# Replacements in a minibinder against the J domain of DnaJ-like protein 1

The target is the J domain of DnaJ-like protein 1 from *Saccharomyces cerevisiae*.

Target sequence: DTEYYDLLGVSTTASSIEIKKAYRKKSIQEHPDKNPNDPTATERFQAISEAYQVLGDDDLRAKYDKYGRK

Starting binder: SNHLSEEEKEIAKEIIDRIVKILRELAKERGEPIEGLIPLIQKLMEDIAEDAKDLKDFMEGVKEILEDSKDVLPKEVYKEFKKKALKVLKEYE

Backbone model:
Amino acid sequence: DTEYYDLLGVSTTASSIEIKKAYRKKSIQEHPDKNPNDPTATERFQAISEAYQVLGDDDLRAKYDKYGRK
Amino acid sequence: SNHLSEEEKEIAKEIIDRIVKILRELAKERGEPIEGLIPLIQKLMEDIAEDAKDLKDFMEGVKEILEDSKDVLPKEVYKEFKKKALKVLKEYE
């Protein structure tokens, strides 16, 4: 399952630093206030935040890599 | 060292507060609907401070945030934000 990596636009081999930088850039770019005419903006922003909650934590990332979102 | 000292944390907080104030004033002056971005940018700088190895590392991370904001702020807002924020950073170099 690569969905969280795809949401952040990074490789599955991305370093922790690369993940953090990608999250910062994506969260700014996809913020709902800068996408007021896009009805999916809040959902995309929430998905990016969820991906980072997992990939930004080494233990949760390891579980995700092994089991997926389950 | 792997993290900011307590003195460096105080400096980082001062830098963050000043940059947030700059962005708030620009949003007010221009009537721009960027109020929701302000708390996000503040949080991202705080996260950078939490992870930074020293003040130089923190300031480089803040410069990356400035660059990341380029395409989401109106061009004139971005130019002035970057100009004023970089001046703040130079005061602590």

All structures and binding outcomes here are computed predictions, not measurements.

## Trial 1: Leu40Gln, Leu44Lys, Ile48Tyr, Val72Trp

If these four replacements enter the binder, the predicted verdict is severe impairment. The original aliphatic side chains, on helices 2 and 3, cover a target patch around Arg24, Ile28 and His31. The variant cannot be placed reliably, perhaps because polar and bulky groups fit this patch poorly, though no single replacement can be blamed. The starting design remains the parent, the best design so far.

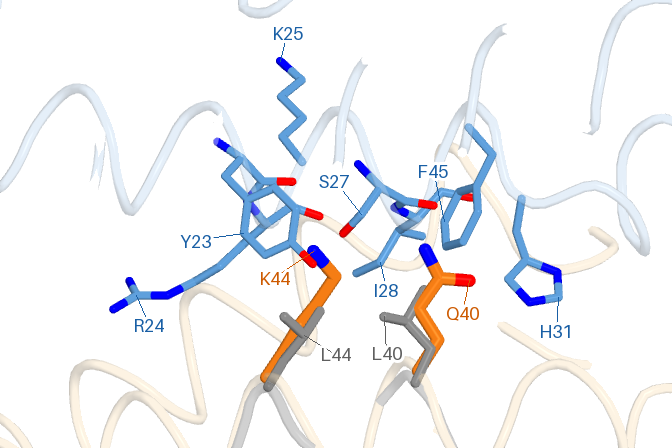
Leu40Gln and Leu44Lys overlaid on the parent's pose near target Arg24, Ile28 and His31, with old side chains gray, new ones orange and target residues blue. Here and below, any dashes link polar atoms that lie close in one sampled model; the discussion ignores those that don't recur across predictions.

## Trial 2: Ile41Val

The Ile41Val variant is predicted to bind more avidly than the parent. Neither side chain at this helix 2 position touches the target steadily. Elsewhere, binder Glu32 gains a salt bridge to target Lys34, binder Glu35 a backbone hydrogen bond to target Asp33, and binder Leu37 contact with target Ile28. The smaller valine may let its neighbors settle closer. Ile41Val is carried forward.

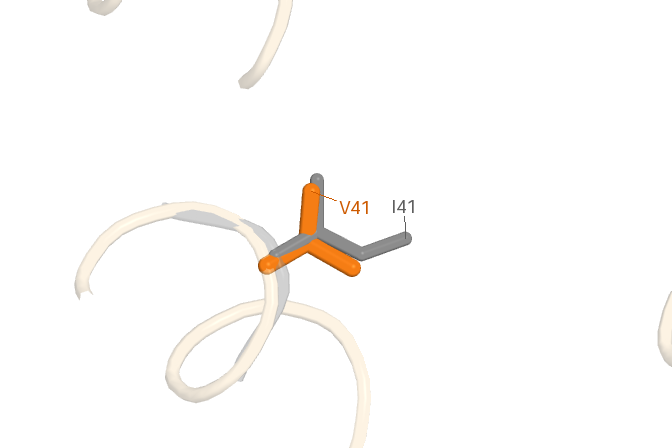
Ile41Val, with no target residue near enough to draw.

## Trial 3: Leu37Glu

Per the model, binding after Leu37Glu moves sharply downward from the parent. Binder Leu37, on helix 2, rests against target Ile28, His31 and Lys34 and makes a backbone hydrogen bond to Asp33. Glutamate yields no dependable pose, plausibly because burying a carboxylate here is costly.

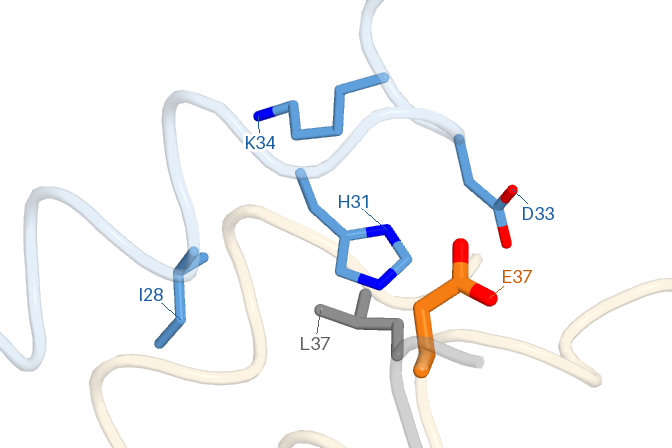
Leu37Glu beside target Ile28, His31, Asp33 and Lys34.

## Trial 4: Leu37Ile

Judged against the parent, Leu37Ile confers greatly diminished predicted binding. Isoleucine still meets target His31 and Lys34 but loses Ile28 and the bond to Asp33. The polar links from binder Glu32 and Glu35 also disappear. Hydrophobicity alone seems insufficient: branching next to the backbone may spoil the fit.

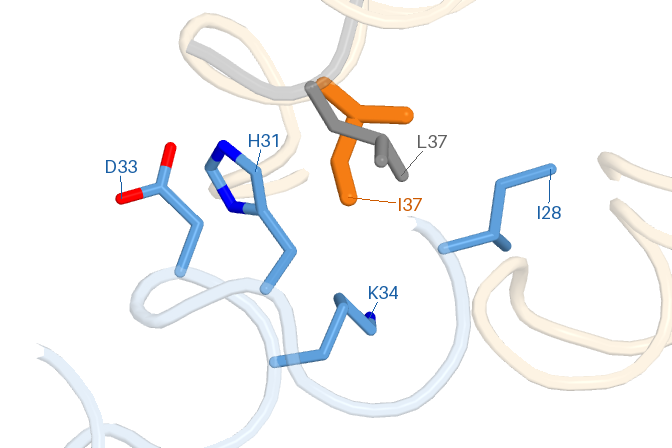
Leu37Ile beside target Ile28, His31, Asp33 and Lys34.

## Trial 5: Leu37Gln

The binder with Leu37Gln is a far weaker predicted hit than the parent. Leucine's contacts around target Ile28 and His31 give way to an uncertain placement. Since glutamine is neutral, even uncharged polarity appears unwelcome here, and the binder keeps Leu37.

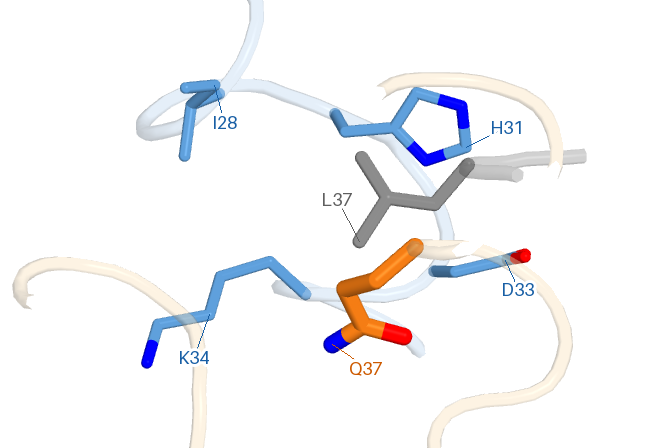
Leu37Gln beside target Ile28, His31, Asp33 and Lys34.

## Trial 6: Leu44His

If Leu44His is introduced, the predicted verdict is improvement over the parent. On helix 2, histidine preserves leucine's packing against target Tyr23, Arg24 and Ile28 and adds a hydrogen bond to Ser27. A ring that both packs and hydrogen-bonds probably suits this partly polar surface. Binder Val41 now reaches target Ile28, while binder Leu37 and Leu40 release target Lys34 and His31, respectively. Leu44His joins the parent.

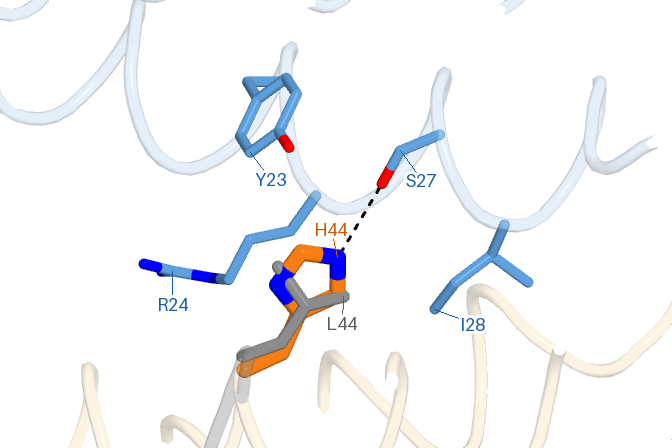
Leu44His among target Tyr23, Arg24, Ser27 and Ile28.

## Trial 7: Asp68Asn

The Asp68Asn variant is expected to bind about as well as the parent. Either side chain on helix 3 lies against target Lys25, suggesting that the charge is dispensable. Binder Glu64 shifts its salt bridge from target Lys21 to Arg24, and binder Val41 and Ile65 lose target Ile28. The replacement is not adopted in this trial.

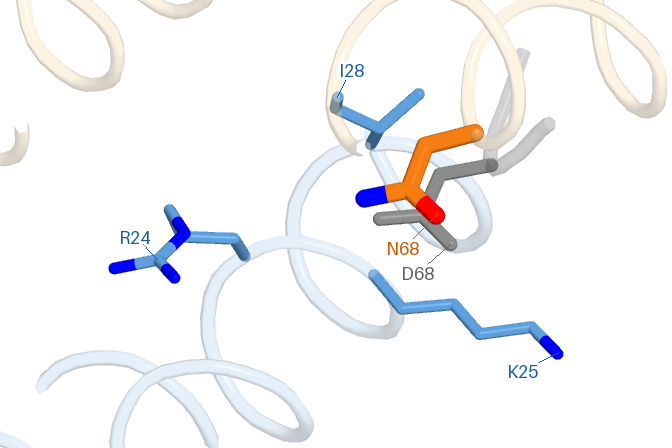
Asp68Asn near target Arg24, Lys25 and Ile28.

## Trial 8: Leu37Phe

Per the model, binding after Leu37Phe falls far below the parent's. Phenylalanine retains target Ile28 and the backbone bond to Asp33 but loses His31, and binder Val41 parts from target Ile28. The rigid ring may be too large for the space that leucine fills.

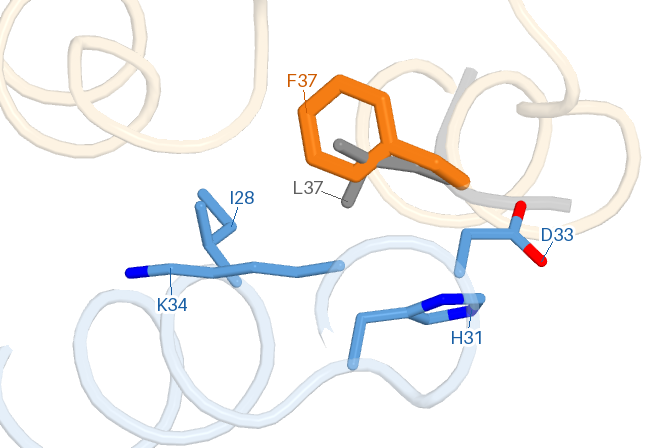
Leu37Phe beside target Ile28, His31, Asp33 and Lys34.

## Trial 9: Leu40Phe

Judged against the parent, Leu40Phe confers much poorer computed binding. Binder Leu40 nestles against target Ser27, Ile28 and Phe45, whereas the variant finds no reliable docking. The site may be too tight for an aromatic ring.

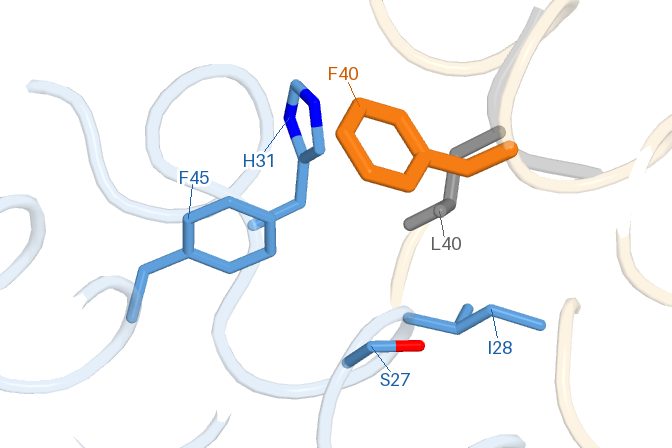
Leu40Phe near target Ser27, Ile28, His31 and Phe45.

## Trial 10: Glu32Met, Leu40Gln, Asp51Pro, Glu64Tyr

The binder with these replacements is a much weaker predicted hit than the parent. They remove the acids paired with target Lys34, Lys20 and Lys21, and put a polar amide where leucine meets target Ile28 and Phe45. Proline may also distort binder helix 2. No trustworthy pose emerges, and the effects cannot be separated.

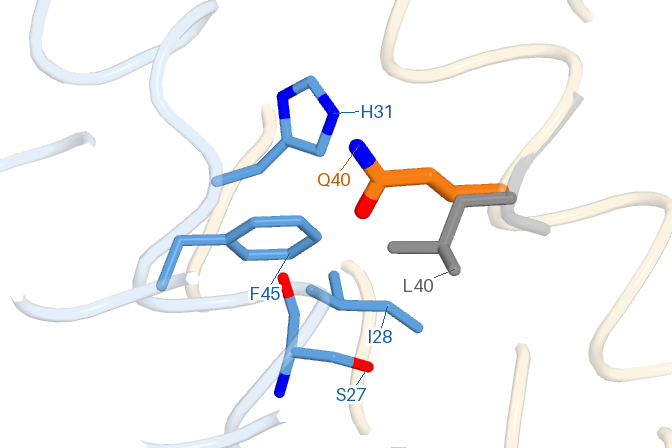
Leu40Gln overlaid on the parent's pose near target Ser27, Ile28, His31 and Phe45.

## Trial 11: Lys43Met

If Lys43Met is introduced, the predicted verdict is impairment relative to the parent. This helix 2 lysine has no persistent target contact, and methionine only grazes target Tyr23. The contacts do not explain the decline.

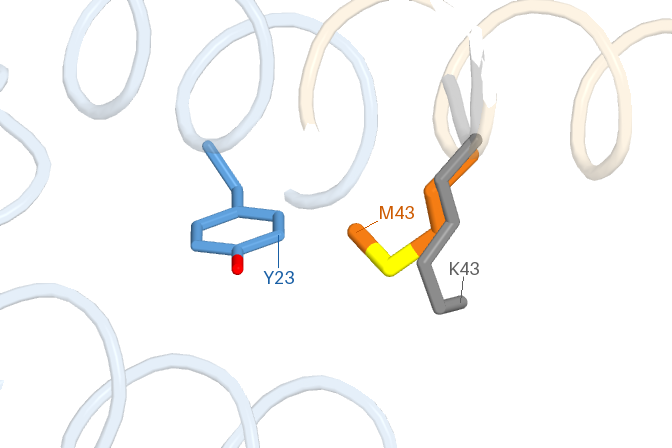
Lys43Met near target Tyr23.

## Trial 12: Leu4Met, Val41Ile, His44Leu, Ile65Val

This variant is expected to bind far less avidly than the parent. Reverting binder positions 41 and 44 removes the former's contact with target Ile28 and the latter's hydrogen bond to target Ser27. Binder Val65 only brushes target Arg24 and Ile28, where isoleucine packs, and loop position 4 stays uninvolved. Links from binder Glu32, Ile34 and Glu35 vanish despite gains elsewhere. Undoing two favorable replacements plausibly contributes, and the parent stands.

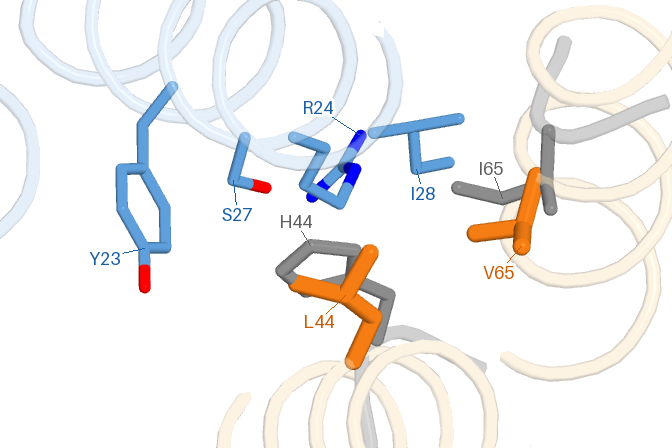
His44Leu and Ile65Val near target Tyr23, Arg24, Ser27 and Ile28.

## Trial 13: Leu40Tyr

Per the model, binding after Leu40Tyr drops steeply from the parent. Leucine's fit against target Ser27, Ile28 and Phe45 is replaced by an unresolved arrangement. As with phenylalanine, aromatic bulk is the likely difficulty.

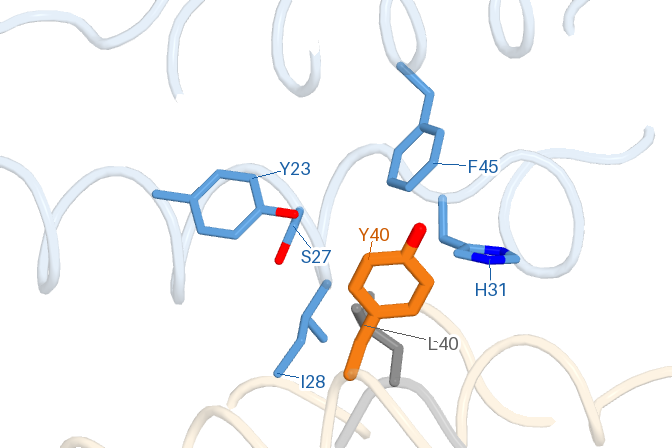
Leu40Tyr near target Ser27, Ile28, His31 and Phe45.

## Trial 14: Ala12Gly, Ile19Val, Pro39Asp, Asp68Asn

Judged against the parent, this set confers improved predicted binding. Binder positions 12 and 19 on helix 1 and 39 on helix 2 lack lasting target contacts before and after, while position 68 stays against target Lys25.

Binder Ile34 gains target Asp33, binder Leu40 regains target His31, and binder Glu64 adds a salt bridge to target Arg24. Binder Glu35 loses its backbone bond and Val41 its packing. The benefit appears indirect and cannot be assigned to one replacement; Asp68Asn alone makes little difference. All four are carried forward.

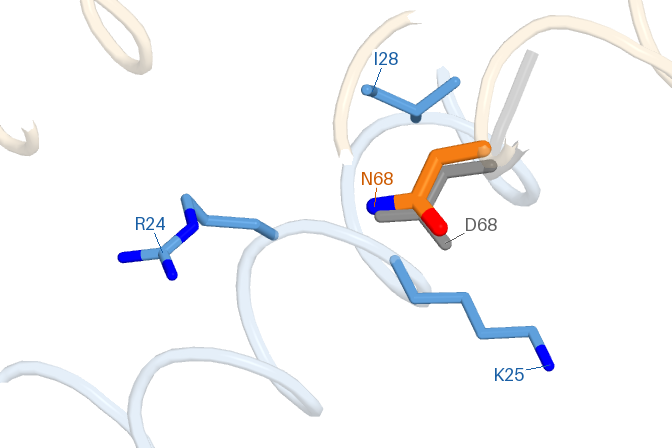
Asp68Asn near target Arg24, Lys25 and Ile28.

## Trial 15: Ile65Val

The binder with Ile65Val is predicted to be a hit comparable to the parent. Shortening this helix 3 side chain removes its packing against target Arg24 and Ile28. Other contacts with target Lys21, Tyr23 and Gln29 lapse, while binder Leu37 gains packing against target Asp33. The contacts do not readily explain this tolerance. The parent keeps Ile65.

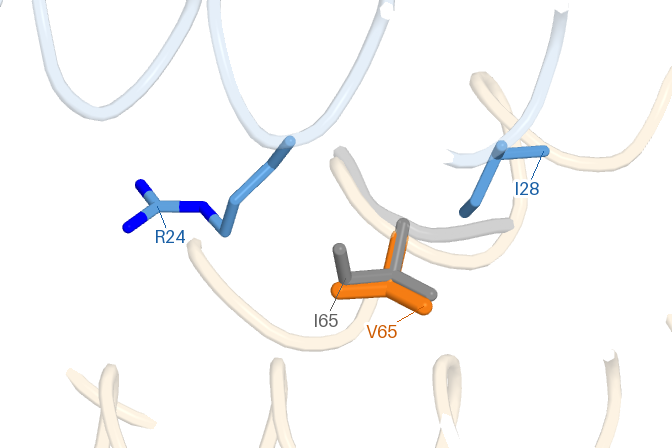
Ile65Val near target Arg24 and Ile28.

## Trial 16: Ile34Val, Leu40Ile, Glu64Lys, Pro74Lys

If these replacements are introduced, the predicted verdict is severe impairment relative to the parent. In the binder's loops, Val34 keeps target Asp33 but loses target Lys34, which position 74 also stops grazing. Binder Ile40 merely skims the patch that leucine covers. Binder Lys64 forfeits the salt bridges to target Lys21 and Arg24, and may repel them. New contacts from binder Val41 and Asp51 apparently fail to compensate, though each replacement's share is unknown.

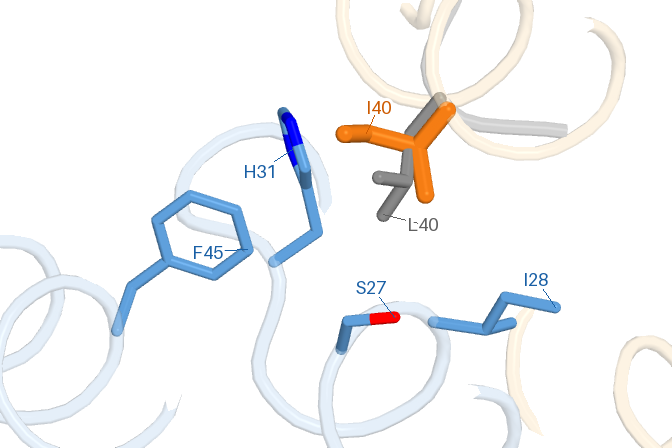
Leu40Ile near target Ser27, Ile28, His31 and Phe45.

## Trial 17: Glu35Asp, Leu37Met, Val41Gly, Glu64Arg

This variant is expected to bind much less avidly than the parent, and its placement is uncertain. In the parent, Glu35 and Val41 touch the target lightly, Leu37 is well packed, and Glu64 pairs with target Lys21 and Arg24. Altered packing, charge reversal and a helix-loosening glycine could each contribute. None is kept.

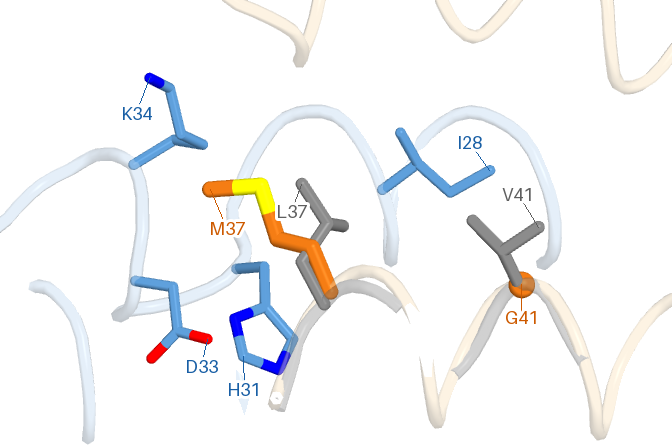
Leu37Met and Val41Gly overlaid on the parent's pose near target Ile28, His31, Asp33 and Lys34.

## The resulting design

The best design comes from trial 14 and carries Ala12Gly, Ile19Val, Pro39Asp, Ile41Val, Leu44His and Asp68Asn. Its predicted binding is far better than the starting binder's, and its interface is modelled with confidence.

Final binder: SNHLSEEEKEIGKEIIDRVVKILRELAKERGEPIEGLIDLVQKHMEDIAEDAKDLKDFMEGVKEILENSKDVLPKEVYKEFKKKALKVLKEYE

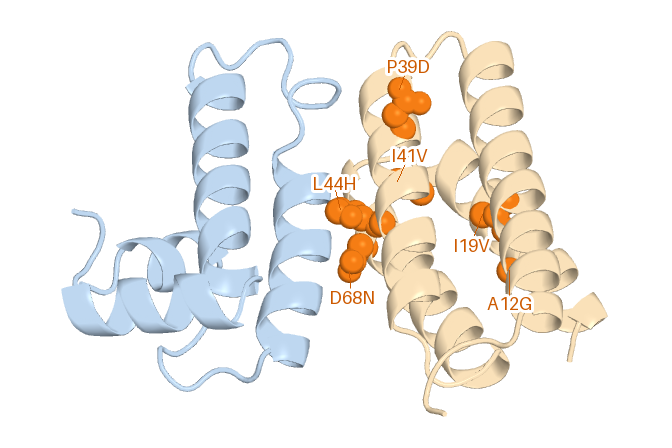
The final complex, with the target pale blue, the binder pale orange and side chains that differ from the start as orange spheres.

## What the target wants from a binder

The predictions favor leucine at binder positions 37 and 40, against the target surface around Ile28 and His31. At 44 they prefer histidine to leucine, probably because it packs while hydrogen-bonding to target Ser27. Valine is favored over isoleucine at 41, apparently indirectly. Aliphatic side chains at 34, 48, 65 and 72 complete the modelled packing, although 65 tolerates valine. Position 68 accepts aspartate or asparagine.

Around this core, the favored design sets acids against target bases: position 32 with Lys34, 51 with Lys20, and 64 with Lys21 and Arg24. These acids are replaced only in combinations, so their individual value is uncertain.

The predictions argue against polar, beta-branched or aromatic side chains at 37, aromatics at 40 and methionine at 43. More tentatively, they disfavor glutamine or isoleucine at 40 and positive charge at 64.